# Mutating a minibinder against a PIN domain protein

A glycine, with no side chain to cover its backbone, lies beside a tyrosine on a helical face of the target, a PIN domain-containing protein from the TACK group. Hydrophobic and charged residues surround the pair.

Target sequence: MRRILLDSSFLLGITELSIGMEELMSIYPRAELLTTRSVIRELSQLAGRKRRAKVAIEVIRGYDVRVLEEFDGEADEDIVRAAKQLGCAVVTFDLKLKNELLREGVPVVYLRAKKKLVLEDPSKLSED

Starting binder sequence: MSYREKLKEVAKELIKISKYREIYQEVYKYADGLSEDQARMLYAKLYRIYLILKYYGEDELEQ

Predicted structure:
Amino acid sequence: MRRILLDSSFLLGITELSIGMEELMSIYPRAELLTTRSVIRELSQLAGRKRRAKVAIEVIRGYDVRVLEEFDGEADEDIVRAAKQLGCAVVTFDLKLKNELLREGVPVVYLRAKKKLVLEDPSKLSED
Amino acid sequence: MSYREKLKEVAKELIKISKYREIYQEVYKYADGLSEDQARMLYAKLYRIYLILKYYGEDELEQ
Repeated sequence: MRRILLDSSFLLGITELSIGMEELMSIYPRAELLTTRSVIRELSQLAGRKRRAKVAIEVIRGYDVRVLEEFDGEADEDIVRAAKQLGCAVVTFDLKLKNELLREGVPVVYLRAKKKLVLEDPSKLSED
Repeated sequence: MSYREKLKEVAKELIKISKYREIYQEVYKYADGLSEDQARMLYAKLYRIYLILKYYGEDELEQ
């Protein structure tokens, strides 16, 4: 069973894009879904003025996403630390975070050409 | 009635009847005869429509 950590950019993008939980589940139908308390706090702060953030919180509930309570600092830093500590992949739409995660050896699910989710796993790739 | 229109009607009934935290269980009742993977995909489709209805309103579905 693969564990996948959801960042804020993925969760906020779900209702704006045709690509979201359906596409993630088609790639990883039985993944354990995780996020951090810092991501939830970031979304909660936005939810007062952004409907997308309210929806993102509801997605967390409707898919029973596990919240990592020990990661309650800065959201991007926590995503990197949690992924490394737990050995899990991250799904993100943020290109800067993606590149940082790949440099740290963390597998990343990201949006290619605004059309589909793809996995890049630096531990399994030998091509340059 | 198209498949998409049928999904909208099911989502509207889920709002009327279902408690929020039991939506998965209610969707499963509509998934009779489906594989587990097909039921999960049905859930994902219905839950998206449910969220649009709840937070954006029916007008956002009529596109």

The 63-residue binder meets this face mainly through its third helix. Each candidate is made from the working design, the best so far, and compared with it. Every structure and binding outcome described here is computed, not measured.

## K45->E

Predicted affinity is essentially unchanged by K45->E. Both side chains merely graze target E22, which may explain why reversing the charge matters little here. The starting binder remains the working design.

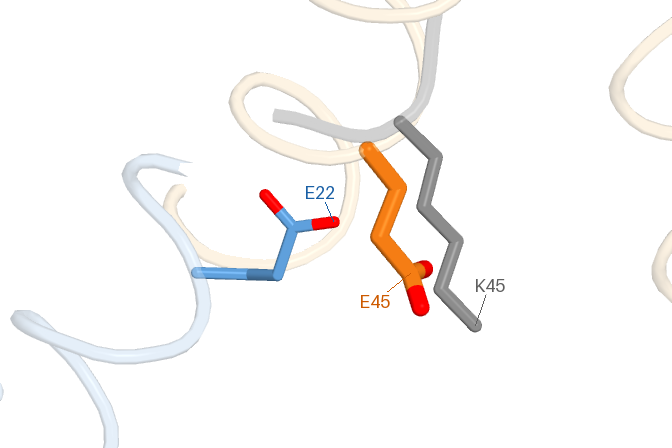
K45->E beside target E22, with the old side chain gray, the new one orange and target residues blue. Here and below, any dashes link polar atoms that lie close in one sampled model; a bond that most other predictions lack is treated as absent in the text.

## R40->K

With R40->K, predicted affinity is far higher, and the mutation is kept. In the third helix, the arginine lies against target M25, close to the like charge of R30. Lysine retains M25 and hydrogen-bonds to the P29 backbone, while binder K6 gains a bond to the target's G62 backbone and a salt bridge with D64. Reduced repulsion and better seating may both contribute.

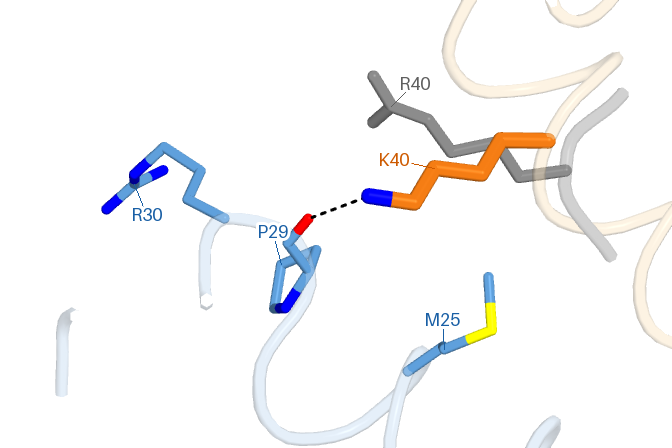
R40->K with target M25, P29 and R30.

## A44->R

A44->R scores far below the working design. Alanine fits against target E22 and M25, whereas arginine leans on M25 and Y63. Binder K40 loses M25 and P29, suggesting that the long side chain crowds the interface.

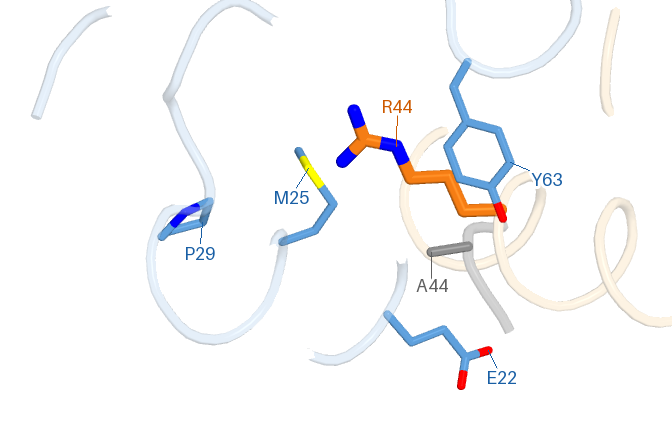
A44->R among target E22, M25, P29 and Y63.

## M41->D/L51->I

The pair M41->D/L51->I lowers predicted affinity. Aspartate gives up methionine's packing on target M25 and S26. Further along the helix, the branched isoleucine keeps target E58 but exchanges V55 for V59. Either change could be responsible.

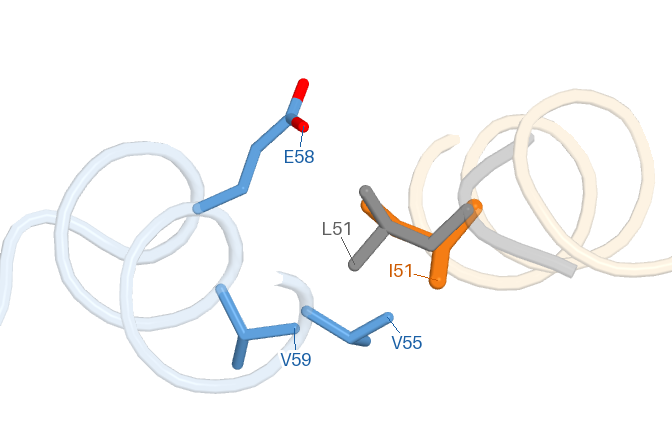
L51->I against target V55, E58 and V59.

## Y43->N/A44->M

Predicted affinity is much lower for Y43->N/A44->M. Asparagine loses the tyrosine's packing on target G62 and Y63 and its bond to the G62 backbone. Methionine adds packing on Y63, but binder K40 leaves target M25, as it does with arginine at 44. Ring loss and crowding are both plausible causes.

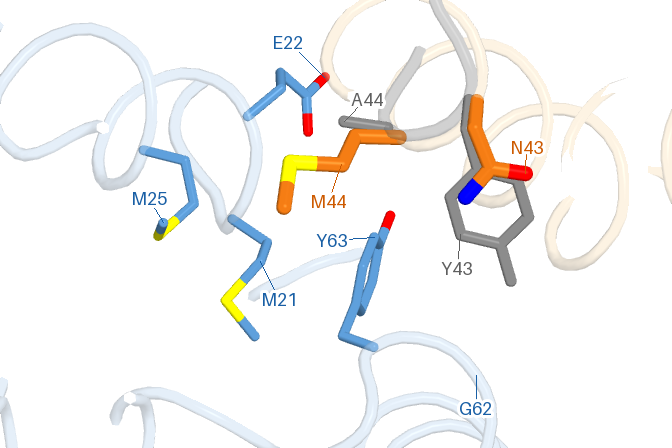
Y43->N/A44->M with target M21, E22, M25, G62 and Y63.

## K45->R/Y47->F

K45->R/Y47->F scores below the working design. Arginine preserves the salt bridge that K45 now makes with target E22. Phenylalanine, midway along the helix, loses a hydrogen bond to the target's E58 backbone and adds V59 to its packing. Binder K6 releases target G62 and D64, and K40 releases M25, though neither mutation can be singled out.

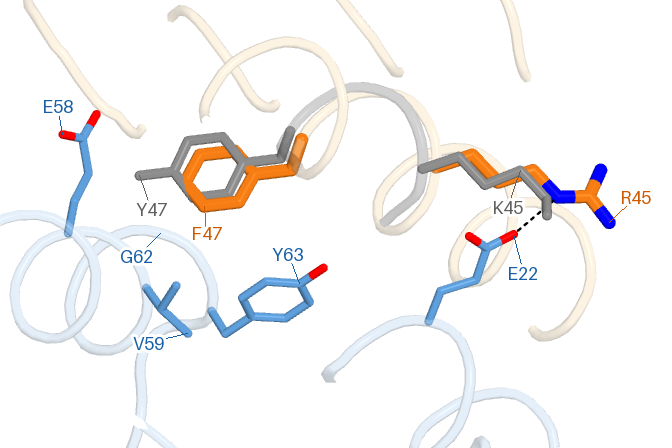
K45->R/Y47->F with target E22, E58, V59, G62 and Y63.

## L51->N

After L51->N, predicted affinity is far lower and the binder cannot be placed reliably. Leucine rests on target V55 and E58. A shorter, polar amide probably cannot replace this hydrophobic cover.

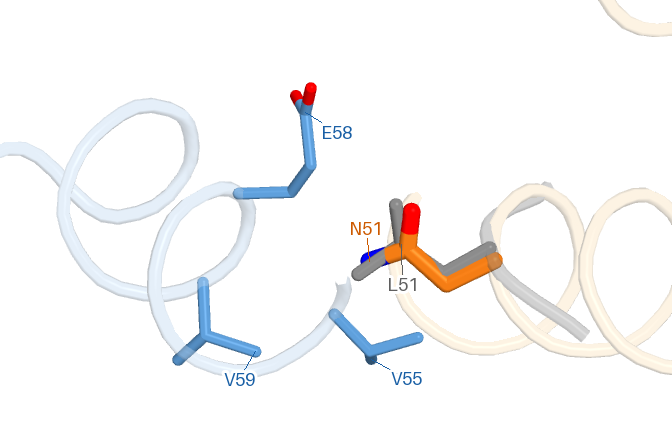
L51->N near target V55, E58 and V59, with the candidate laid onto the earlier pose.

## R48->E

Reversing a charge with R48->E gives lower predicted affinity. Arginine donates a hydrogen bond to the backbone of target loop residue L17. Glutamate cannot, and it sits near the target's negative E22, where repulsion is likely.

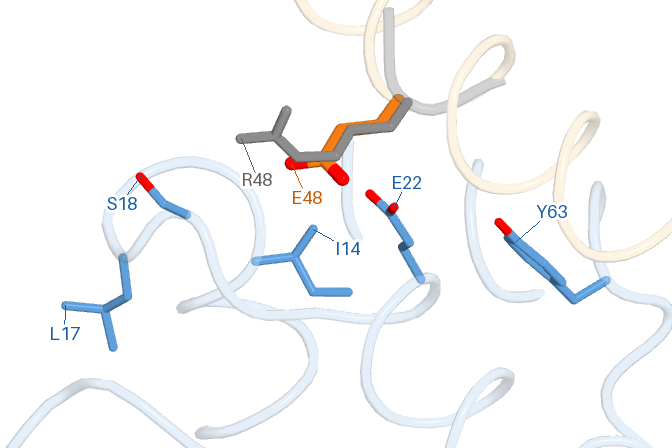
R48->E with target I14, L17, S18, E22 and Y63.

## K54->F

K54->F scores about level with the working design and is not adopted. The salt bridge to target E58 disappears, and the ring finds no lasting partner, so this ion pair appears to contribute little.

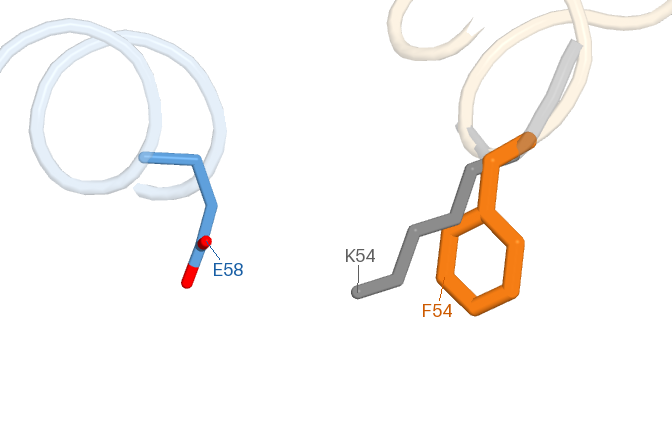
K54->F beside target E58.

## Y55->L

Predicted affinity is far lower with Y55->L, and no dependable pose emerges. Near the helix end, the tyrosine spreads across target R51, K54, V55 and E58 and hydrogen-bonds to E58. Leucine presumably lacks the breadth to cover these side chains, and it has no hydroxyl.

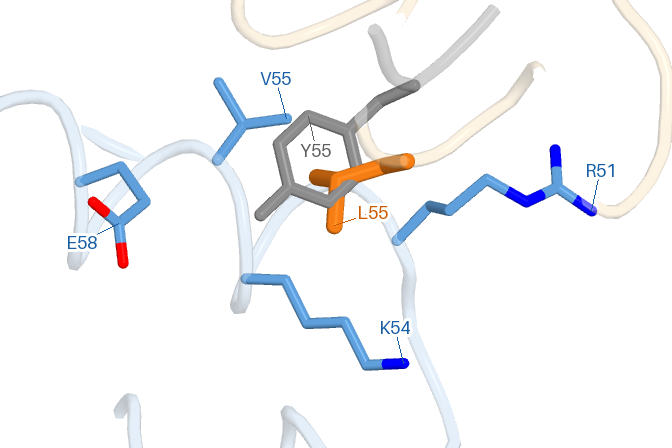
Y55->L with target R51, K54, V55 and E58.

## Y56->Q

Y56->Q leaves predicted affinity about where it was and is not kept. Glutamine abandons the ring's packing on target T15, R51 and V55, while binder R48 gains a bond to the target's S18 backbone. This ring seems more dispensable than its neighbor.

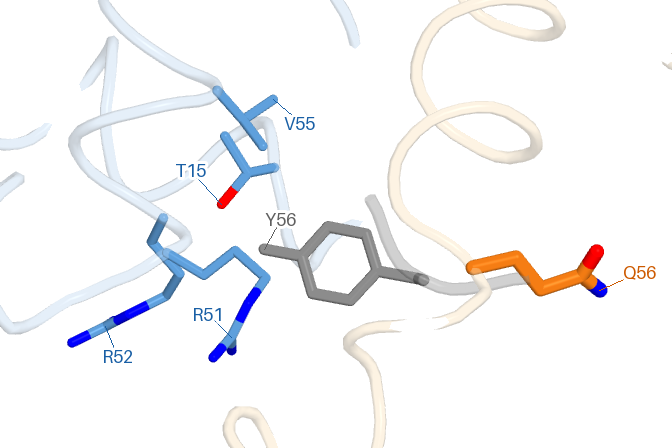
Y56->Q with target T15, R51, R52 and V55.

## M41->F/Y47->F

The candidate M41->F/Y47->F scores below the working design. F41 moves from methionine's place on target M25 and S26 to E22, and F47 again trades its backbone bond for target V59. Binder K6 loses its contacts and K40 leaves target M25, suggesting a shift that either ring might cause.

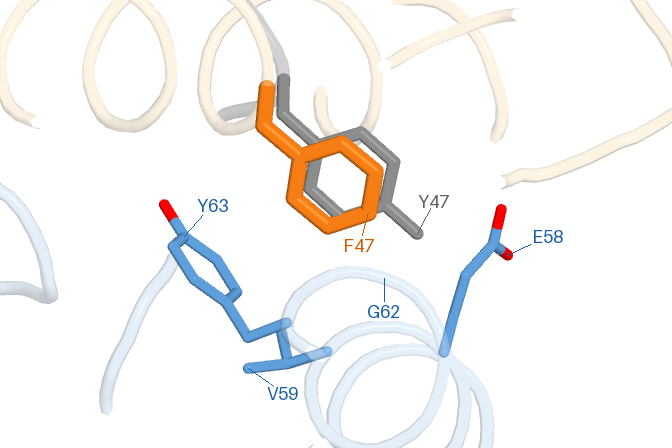
Y47->F with target E58, V59, G62 and Y63.

## Y43->V/K54->N

Y43->V/K54->N has far lower predicted affinity and an uncertain binding position. It removes both the ring over target G62 and Y63 and the lysine paired with E58. Because K54->F is tolerated, the missing ring is the likelier cause, although asparagine is untested alone.

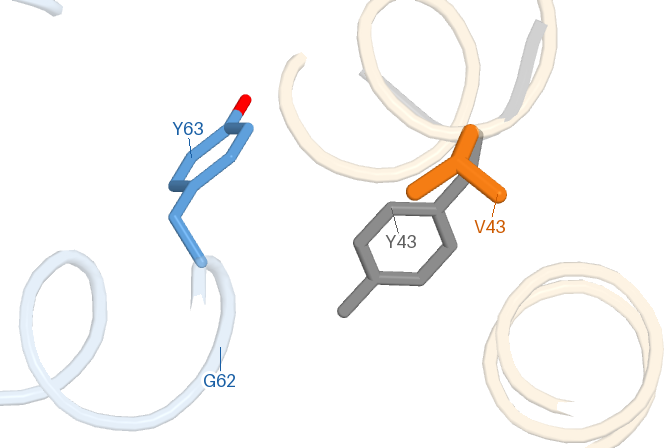
Y43->V over target G62 and Y63.

## E60->A

Predicted affinity is lower with E60->A. Neither residue holds a steady target contact from this terminal loop. Binder K6 loses target G62 and D64, and Y56 loses T15, but the contacts do not reveal why.

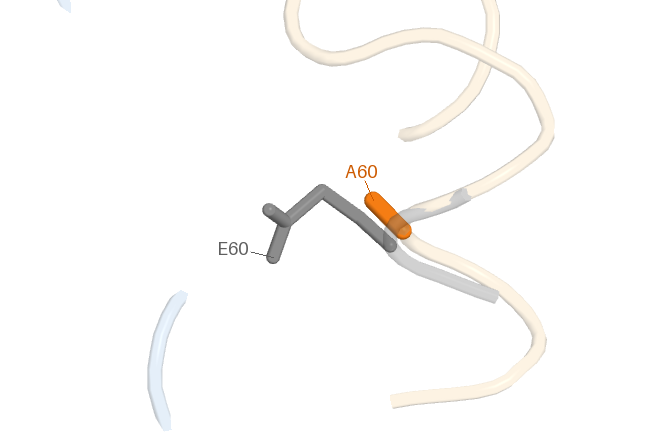
E60->A, with no target residue near enough to be drawn.

## Y47->F

On its own, Y47->F scores above the working design and replaces it. The ring keeps its packing on target E58, G62 and Y63 and adds V59, losing the bond to the E58 backbone. Dropping the hydroxyl may let it settle against the valine. The earlier losses therefore point to K45->R and M41->F, at least alongside F47.

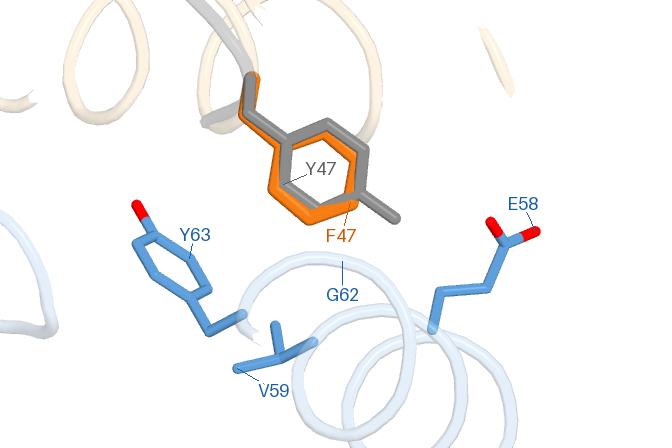
Y47->F against target E58, V59, G62 and Y63.

## Y24->R

Y24->R brings lower predicted affinity. In the second helix, the tyrosine has no steady target contact, whereas arginine reaches the target's G62 backbone and D64. Binder K6 loses those same partners and K40 leaves target M25, so the new bonds seem to displace existing ones.

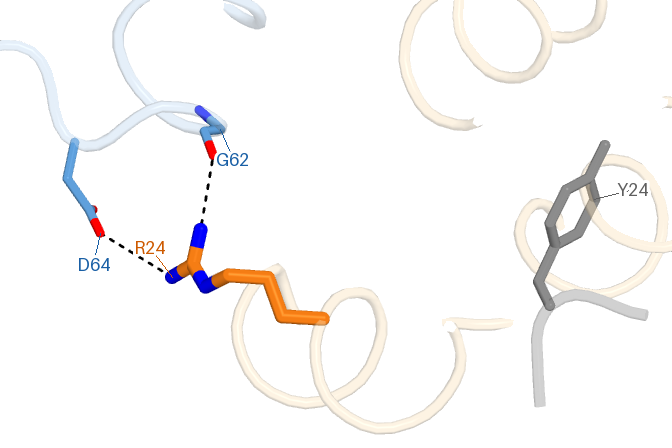
Y24->R with target G62 and D64, the old binder laid onto the new pose.

## K45->A

Shortening a lysine with K45->A lowers predicted affinity. Its packing and salt bridge with target E22 are lost, although binder R48 takes up a bridge there. Given the neutral K45->E result, K45 probably matters only once it engages E22, as it does after R40->K.

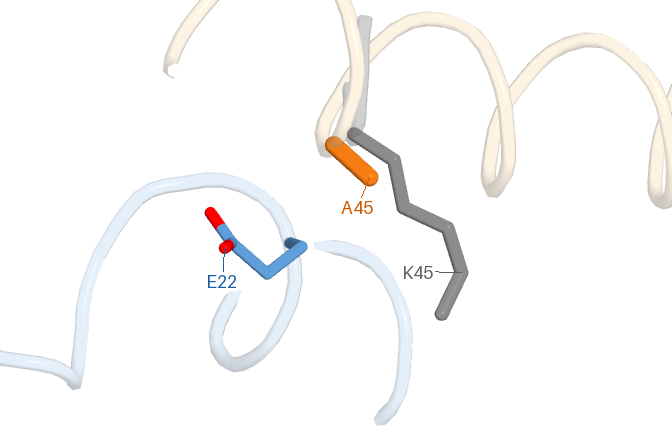
K45->A beside target E22.

## R21->K/Y43->F

Predicted affinity is higher with R21->K/Y43->F, and both mutations are kept. Position 21, in the second helix, makes no steady target contact with either residue. F43 still covers target G62 and Y63 but lacks the backbone bond. The ring evidently suffices, though the gain cannot be assigned to either mutation alone.

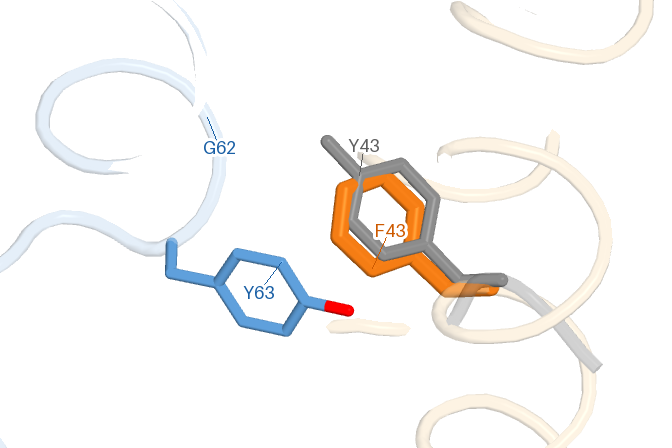
Y43->F over target G62 and Y63.

## The final design

The best design carries R21->K/R40->K/Y43->F/Y47->F. It scores far above the start, and its interface is predicted with confidence.

Final sequence: MSYREKLKEVAKELIKISKYKEIYQEVYKYADGLSEDQAKMLFAKLFRIYLILKYYGEDELEQ

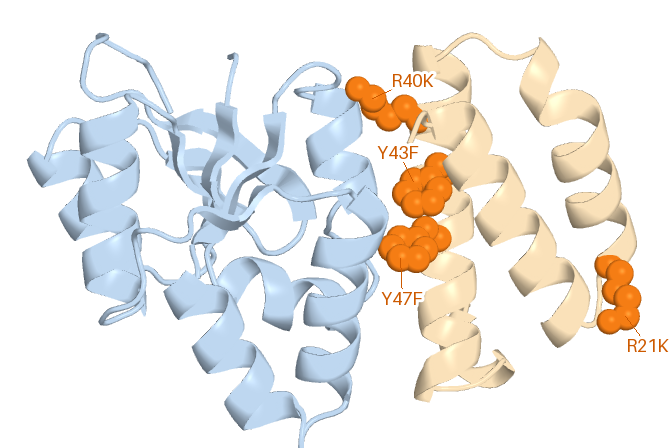
The final complex, with the target pale blue, the binder pale orange and changed side chains as orange spheres.

## What the target wants

The predictions favor a mostly hydrophobic stripe along the binder's third helix. Phenylalanines at 43 and 47 cover target G62 and Y63, with F47 extending to E58 and V59. Leucine at 51 and tyrosine at 55 continue the cover over target V55 and E58. Position 44 appears to need a small side chain, and methionine at 41 suits target M25 and S26.

Around this stripe, the predictions favor binder K40 at the target's P29 backbone, K6 at G62 and D64, K45 at E22, and R48 at the L17 backbone. Binder positions 54 and 56 each tolerate the single replacement tried.

The changes to avoid are bulk at 44, a polar residue at 51, negative charge at 48, and loss of the ring at 55 or, probably, 43. An arginine at 24 that competes with K6 is also disfavored, as is trimming binder E60, for reasons that remain unclear.